# Refining a nanobody against an HTH iclR-type domain-containing protein

The target, an HTH iclR-type domain-containing protein from unclassified Elusimicrobiota: MPMRMPAPQERNPFADSASMLLRVALSSPDKAWGIRELSRMAGTSPALTILSLRQLQRIGLASRESPTEARFLYPIQLLRDWAAWYAMKPVKYYRFSIDGVTDPNAILNLLSKGRVRLPGPWALTCMAGASLAAPYATFSEVHIHLPRADRIRRSWQDVLRLIPDRLGPIHLIQPYYADSGLYGAQVIRKLPVVSEIQLYLDCYRYPVRGREQAEHILSRVLMPRWRDAR

The starting binder, a 118-residue nanobody: EVQLVESGGGLVQPGGSLTLSCAASGFIFEFYYMAWYRQAPGKKRELVAGIDYDGDTKYMDSVKGRFTISRDNAKNSVYLQMNSLRAEDTAVYYCAAGFLKRREPAYWGQGTLVTVSS

Structure prediction before any mutation:
């Protein structure tokens, strides 16, 4: 069976499919992971799993404890390196307003009311998502992680009566992480919100106080959770 | 914590019917494809039927037309209606869940035994 050799950028451990390994591993960053277990939990092939671990090992962020086990060494540094890399990726989005609706909290209420009629999968991310999961900075815009935005945004426009608006507060994001960005999503106050890992990544790149919000998520939510998981 | 709990297995005569149920908790159910696998003694575990979050289904060839997978997102549940049962359908049936388009399920139930015997 011939194997396709991946392009150099496809060997990046932060790429969409490979990032599943990081998302799984950062749920328990001090754990020695069975490699078959990690592959199964992340839904990645054994080949991709081993390749990604080698890439992380080369940069000092993972080690092979044995042929069957691996550890992720510096989880804070891993997350910051990931966020720095992710910040350089272009973001595709569709921007809207709703007539007569200027309060960002009113937008969240409309999302909650319309949730059953809004085709998905989808979740809140960035500053508005962070306002639910780890409140710190205020938010003025609402960002929705919507992997199928190209296909389903018109249904969203119909349900919420969205008006295309280059200056509007509502962003429907076609994410770089179409396959992995919703992993670990949670429900908070009846709204789906991306994981704190994805919140960190999206907030880190947001220009107005996004870095501060991301570091708040790390210190207030992720680090305590990691300590408690020991 | 993720839980998948199967029910509905039992002893049935050839030509009979059973409905398997799987109740899921601990994740946003509509973000996951759901599947039924089975394993007979001494054999590899095999995919029987799957249903993705859009409701699209797939079946192994030997069960097409006899088995129907369905899901109820409001109840966080997936079902396998098994009709025209045959002796070769005897197995432990496992509910499984995988995130979105992942190739392999991450979560598995404990299984429910189906025995098709005269």

Residues are numbered sequentially along each chain, not by an antibody scheme. The binder's first recognition loop, CDR1, lies against target Pro121, Leu182 and Ala185 to Val187, with Arg115 alongside. CDR2 meets target Arg148, while CDR3 reaches target Tyr183 and the helical residues Met20, Met41 and Leu182.

All structures and binding effects here are computed predictions, not measurements. Each variant is built on the running best and compared with it.

## 1. Position 101

Binder lysine 101, which only grazes target Asp179, changes to arginine. The predicted effect on binding is negligible, and the starting design stays. Arginine forms a salt bridge with Asp179, a reminder that a new charge pair need not bring a net gain.

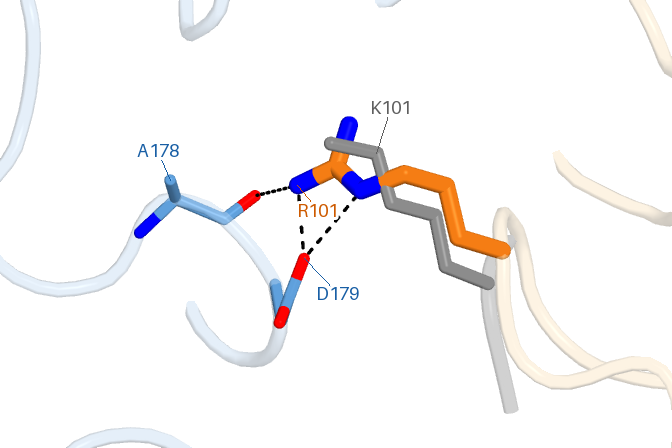
Lysine 101 to arginine near target Ala178 and Asp179, with the old side chain gray, the new orange and target residues blue. The close-ups each come from a single predicted structure, whose polar contacts are dashed; a bond that most other predictions lack is treated as absent in the text.

## 2. Positions 31, 100 and 107

The binder changes are phenylalanine 31 to alanine, leucine 100 to isoleucine and tyrosine 107 to proline. Phe31 rests against target Pro121, Leu182 and Ala185; the others make only glancing contact.

Against the target, this form is predicted to perform far worse than the running best, and is dropped. No reliable pose emerges. Losing the Phe31 ring could leave a hydrophobic gap, but proline could also distort CDR3.

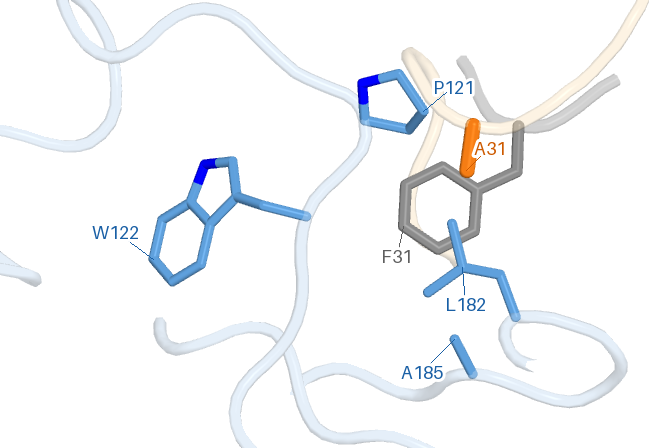
Phenylalanine 31 to alanine, with target Pro121, Trp122, Leu182 and Ala185.

## 3. Position 99

Binder phenylalanine 99, lying against target Met20, Leu182 and Tyr183, changes to methionine. This binder is predicted to underperform the running best and is set aside. Methionine keeps only Leu182, and binder Phe31 shifts off Leu182 and Ala185. A slender, flexible chain probably fills this spot less well.

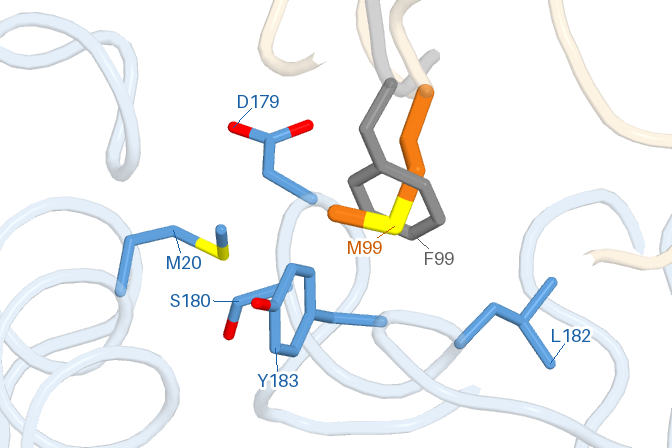
Phenylalanine 99 to methionine, with target Met20, Leu182 and Tyr183.

## 4. Position 28

Binder isoleucine 28, which covers target Ala185, Gln186 and Val187, changes to valine. With valine in place, predicted engagement is about as good as before, so isoleucine stays. Valine reaches the same residues, suggesting that a smaller branched hydrophobic side chain suffices.

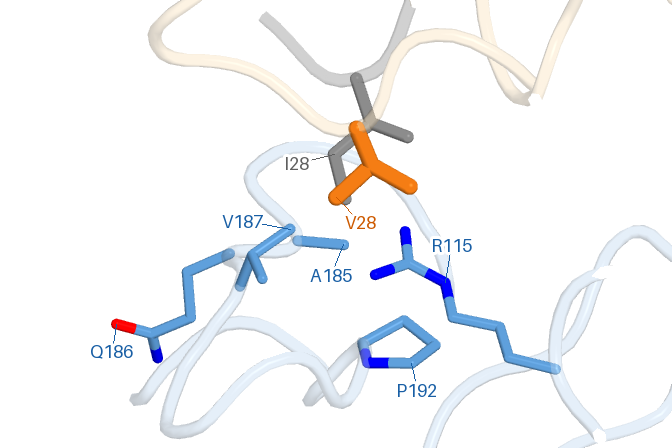
Isoleucine 28 to valine, with target Ala185, Gln186 and Val187.

## 5. Positions 54, 100 and 106

This variant changes binder aspartate 54 to glutamate, leucine 100 to methionine and alanine 106 to serine. Asp54 pairs with target Arg148, and Leu100 brushes target Pro121 and Asp179. Ala106 touches target Met41 and makes a backbone hydrogen bond to target Arg40.

Predicted binding is stronger, and all three changes are carried forward. Glu54 keeps the salt bridge, Ser106 has no steady contact, and Met100 settles against target Pro121, Asp179 and Leu182. Methionine's reach may explain the gain, though its contribution is not isolated.

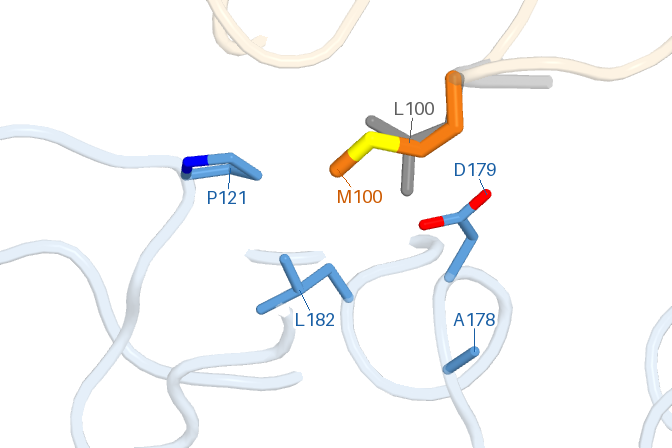
Leucine 100 to methionine, with target Pro121, Asp179 and Leu182.

## 6. Positions 33, 98 and 101

The binder changes are tyrosine 33 to serine, glycine 98 to alanine and lysine 101 to arginine. The first two lack steady target contacts, while Lys101 sits near the like charge of target Arg148.

The combination appears beneficial to predicted binding and becomes the running best. Contacts at these positions are unchanged, although binder Ile28 now reaches target Pro192. The contacts do not clearly explain the gain.

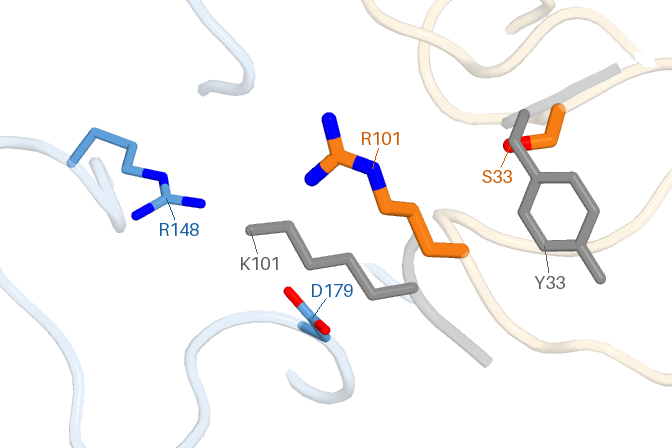
Lysine 101 to arginine and tyrosine 33 to serine, with target Arg148 and Asp179.

## 7. Positions 28, 31 and 101

This variant changes binder isoleucine 28 to threonine, phenylalanine 31 to isoleucine and arginine 101 to glutamine. Ile28 and Phe31 cover the patch around target Ala185, and Arg101 neighbors target Arg148.

The predicted effect is strongly unfavorable, and nothing is kept. Thr28 hydrogen-bonds to the Ala185 backbone, Ile31 retains only target Leu182, and Gln101 has no steady partner. Lost CDR1 packing probably outweighs the new hydrogen bonding.

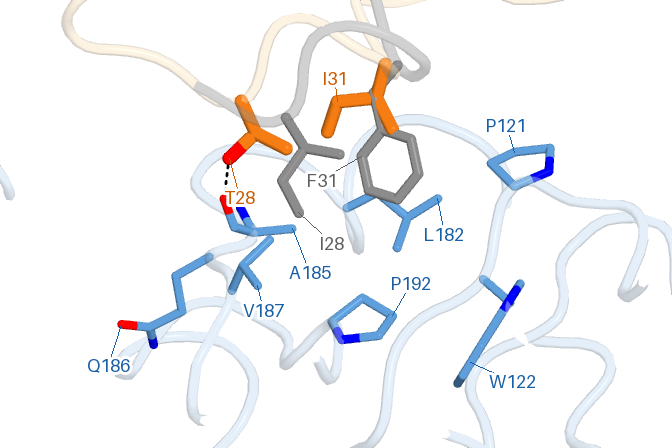
Isoleucine 28 to threonine and phenylalanine 31 to isoleucine, with target Pro121, Leu182, Ala185 and Val187.

## 8. Positions 53, 54 and 102

The binder changes are tyrosine 53 to serine, glutamate 54 to glycine and arginine 102 to glycine. In the current model, Tyr53 touches target Pro121, Glu54 has no steady partner, and Arg102 lies against target Met20 and Gly43.

This form is predicted to perform far worse and is discarded. None of the replacements holds a contact, and the pose shifts. Both lost side chains and looser loops could contribute.

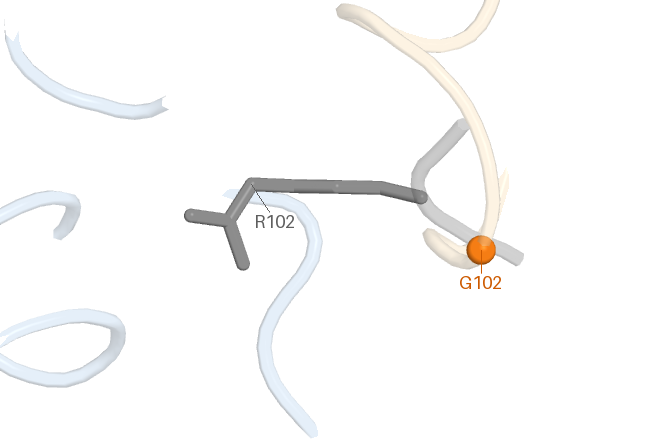
Arginine 102 to glycine, with the old binder laid onto the new pose and no target residue near enough to draw.

## 9. Position 30

Binder glutamate 30, salt-bridged to target Arg115, changes to tyrosine. The resulting binder is expected to underperform the running best, so glutamate stays. Tyrosine leans on target Gly120 instead, apparently a poor exchange for the charge pair.

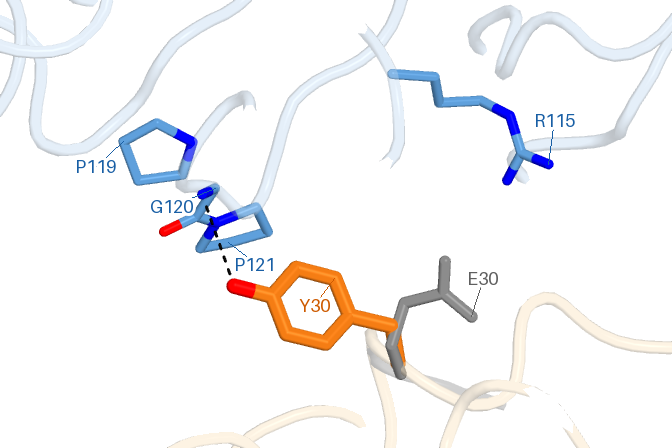
Glutamate 30 to tyrosine, with target Arg115 and Gly120.

## 10. Positions 28, 29 and 99

This variant changes binder isoleucine 28 to threonine, phenylalanine 29 to isoleucine and phenylalanine 99 to leucine. Ile28 covers target Ala185 to Val187 and Pro192, Phe29 has no steady target contact, and Phe99 meets target Asp179, Leu182 and Tyr183.

With these in place, predicted engagement is worse, and the running best stands. Thr28 keeps only Ala185, Ile29 stays off the target, and Leu99 meets target Met20, Leu182 and Tyr183. Any of the changes could be responsible.

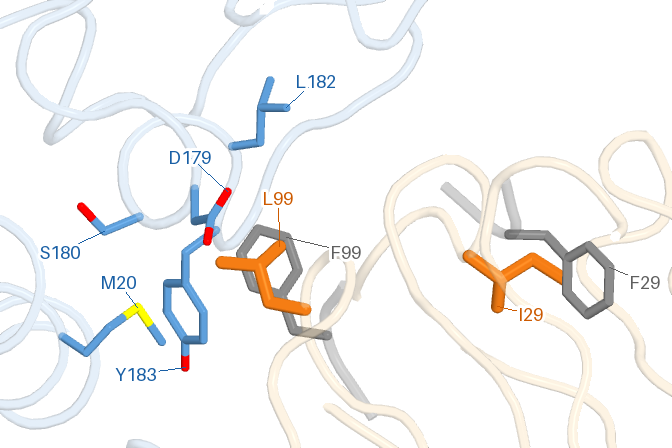
Phenylalanine 99 to leucine and phenylalanine 29 to isoleucine, with target Met20, Leu182 and Tyr183.

## 11. Position 99

Binder phenylalanine 99, against target Asp179, Leu182 and Tyr183, changes to leucine alone. Predicted binding is stronger, and leucine is carried forward.

Leu99 fits among target Met20, Ser180, Leu182 and Tyr183. Elsewhere, binder Glu54 pairs with target Arg151 and binder Met100 reaches target Pro147. A compact, branched side chain seems to suit this spot better than a ring or methionine. The previous variant's loss therefore probably arises in CDR1.

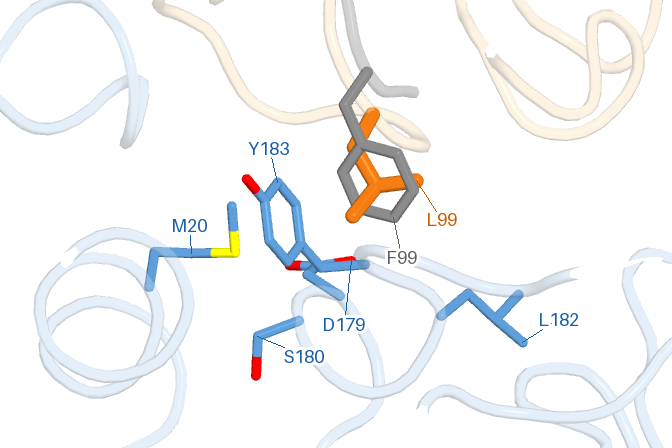
Phenylalanine 99 to leucine, with target Met20, Ser180, Leu182 and Tyr183.

## 12. Positions 28, 102 and 105

The binder changes are isoleucine 28 to proline, arginine 102 to lysine and proline 105 to leucine. Ile28 covers target Ala185 to Val187. Arg102 touches target Met20 and hydrogen-bonds to the target backbone at Ala42 and Gly43, while Pro105 skims target Arg40 and Gly43.

The set appears severely detrimental to predicted binding and is rejected. No dependable pose is available to explain it, though adding and removing prolines could reshape both loops.

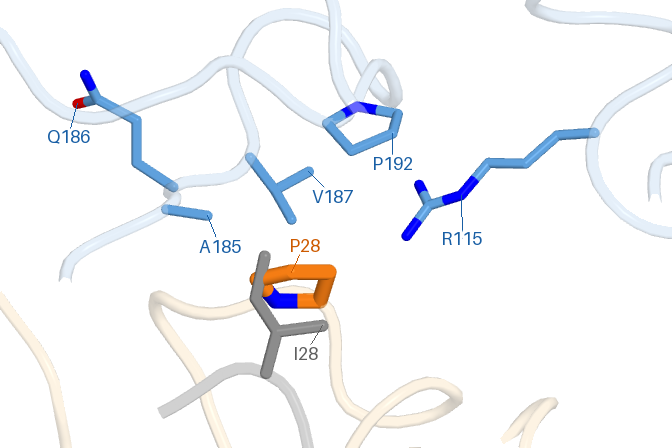
Isoleucine 28 to proline, with target Ala185, Gln186 and Val187.

## 13. Positions 53, 99 and 104

This variant changes binder tyrosine 53 to phenylalanine, leucine 99 to tyrosine and glutamate 104 to aspartate. Tyr53 touches target Pro121 and hydrogen-bonds to target Arg148, Leu99 fills the spot beside target Met20, and Glu104 meets target Gly43.

The computed effect on binding is unfavorable, so none is kept. Phe53 loses Arg148, and Asp104 merely grazes target Arg40. Tyr99 hydrogen-bonds to the target backbone at Asp179 and Tyr183 but leaves Met20 and Ser180. The new bonds may not repay these losses.

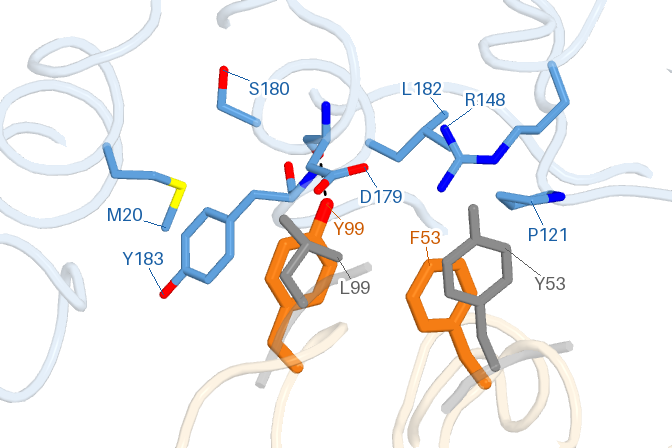
Leucine 99 to tyrosine and tyrosine 53 to phenylalanine, with target Met20, Arg148, Asp179 and Tyr183.

## 14. Positions 28, 53 and 101

The binder changes are isoleucine 28 to leucine, tyrosine 53 to aspartate and arginine 101 to glutamine. Ile28 covers target Ala185 to Val187, Tyr53 meets target Pro121 and Arg148, and Arg101 lies near target Arg148 and Arg151.

This form is predicted to perform on a par with the running best, which stays. Leu28 keeps Ala185 and Val187, Asp53 forms a salt bridge with Arg148, and Gln101 removes a like charge. One polar link to Arg148 may substitute for another.

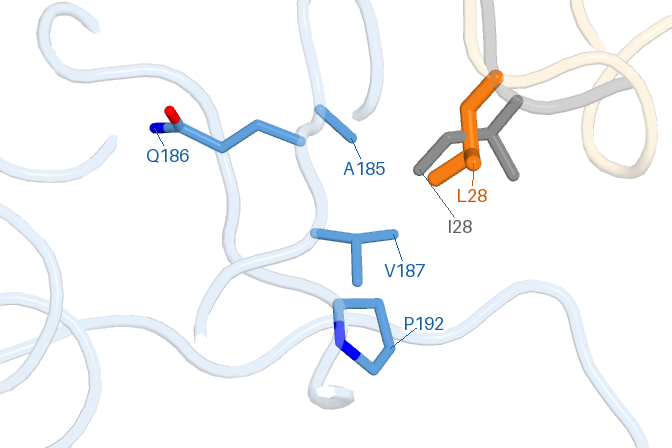
Isoleucine 28 to leucine, with target Ala185, Gln186 and Val187.

## 15. Positions 53, 101 and 106

This variant changes binder tyrosine 53 to leucine, arginine 101 to valine and serine 106 to tyrosine. Tyr53 and Arg101 sit by target Arg148, and Ser106 now hydrogen-bonds to the backbone of target Met41.

This binder is predicted to underperform the running best and is dropped. Tyr106 gains target Met20, Ala42 and Tyr183, but Leu53 scarcely reaches Arg148 and Val101 has no steady contact. Binder Phe31 and Leu99 also lose some partners, perhaps displaced by the bulky tyrosine.

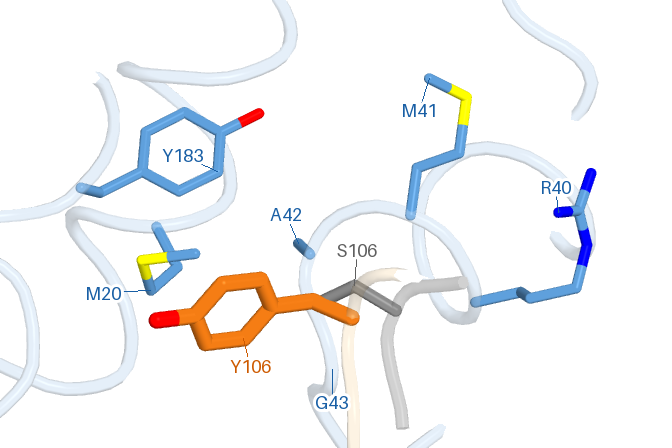
Serine 106 to tyrosine, with target Met20, Met41, Ala42 and Tyr183.

## 16. Position 100

Binder methionine 100, against target Pro121, Pro147, Asp179 and Leu182, changes to phenylalanine. With the ring in place, modelled engagement is about as good as before, and methionine stays. Phe100 keeps both prolines and trades the rest for target Arg148 and Ala178, suggesting room for different large hydrophobic shapes.

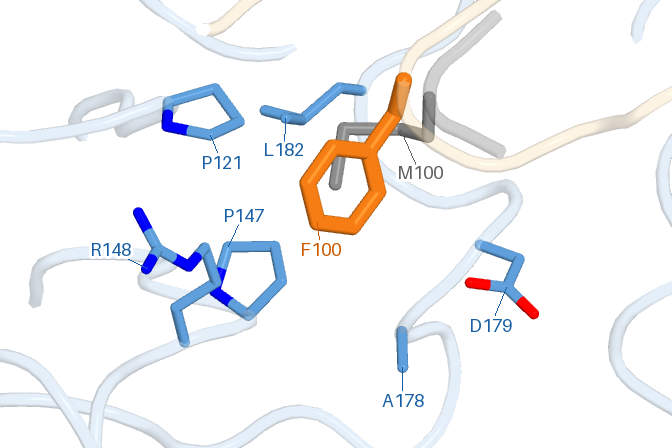
Methionine 100 to phenylalanine, with target Pro121, Pro147, Arg148 and Ala178.

## 17. Positions 100, 105 and 107

The binder changes are methionine 100 to phenylalanine, proline 105 to glycine and tyrosine 107 to tryptophan. Met100 sits as before, Pro105 skims target Arg40 and Gly43, and Tyr107 brushes target Tyr183.

Together they appear detrimental to predicted binding and are not kept. Phe100 meets target Pro121, Pro147 and Arg148, Gly105 remains peripheral, and Trp107 presses against Tyr183. Since phenylalanine alone is tolerated, the added changes probably cause the loss, perhaps through a more flexible loop.

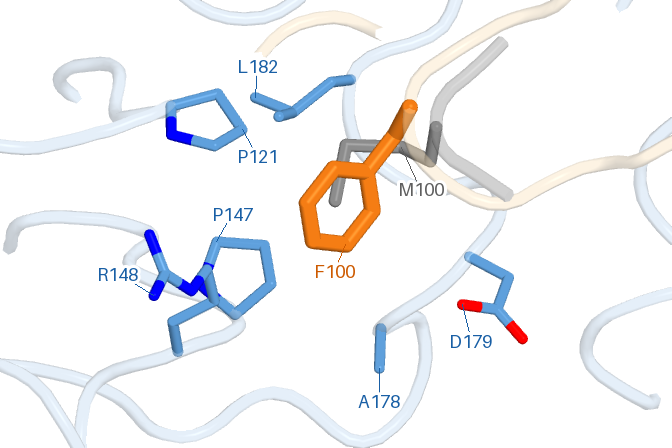
Methionine 100 to phenylalanine, with target Pro121, Pro147 and Arg148.

## What this target wants from a binder

The overall best is variant 11, predicted to bind far better than the start: EVQLVESGGGLVQPGGSLTLSCAASGFIFEFYSMAWYRQAPGKKRELVAGIDYEGDTKYMDSVKGRFTISRDNAKNSVYLQMNSLRAEDTAVYYCAAALMRRREPSYWGQGTLVTVSS

It carries Ser33, Glu54, Ala98, Leu99, Met100, Arg101 and Ser106 in place of the starting residues.

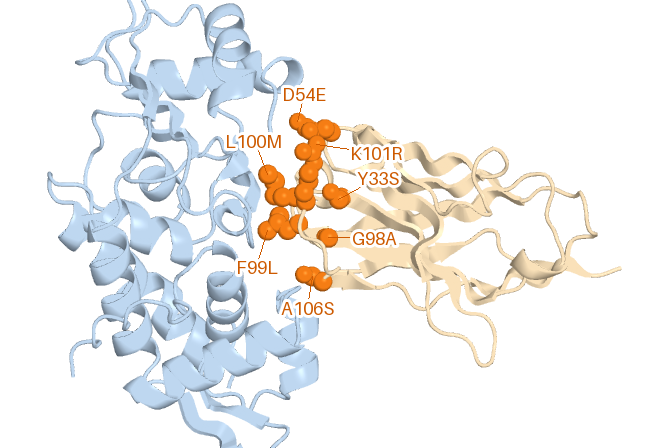
The final complex, target pale blue and binder pale orange, with side chains that differ from the start as orange spheres.

The predictions favor a hydrophobic center around target Pro121, Leu182 and Ala185. On the binder, that means a branched nonpolar residue at 28, phenylalanine at 31, leucine at 99 and methionine or phenylalanine at 100.

Around that center, they favor partners for the target's arginines: binder Glu30 for Arg115, tyrosine or possibly aspartate at 53 for Arg148, and binder Glu54 for Arg151. Binder Arg102 and Ser106 hydrogen-bond to the target backbone from Met41 to Gly43.

They disfavor methionine at binder position 99 and losing the charge pair at 30. Less certainly, because these changes come in groups, they also argue against threonine or proline at 28, shrinking Phe31, stripping the side chains at 53 and 102, and introducing glycine or proline into the loops.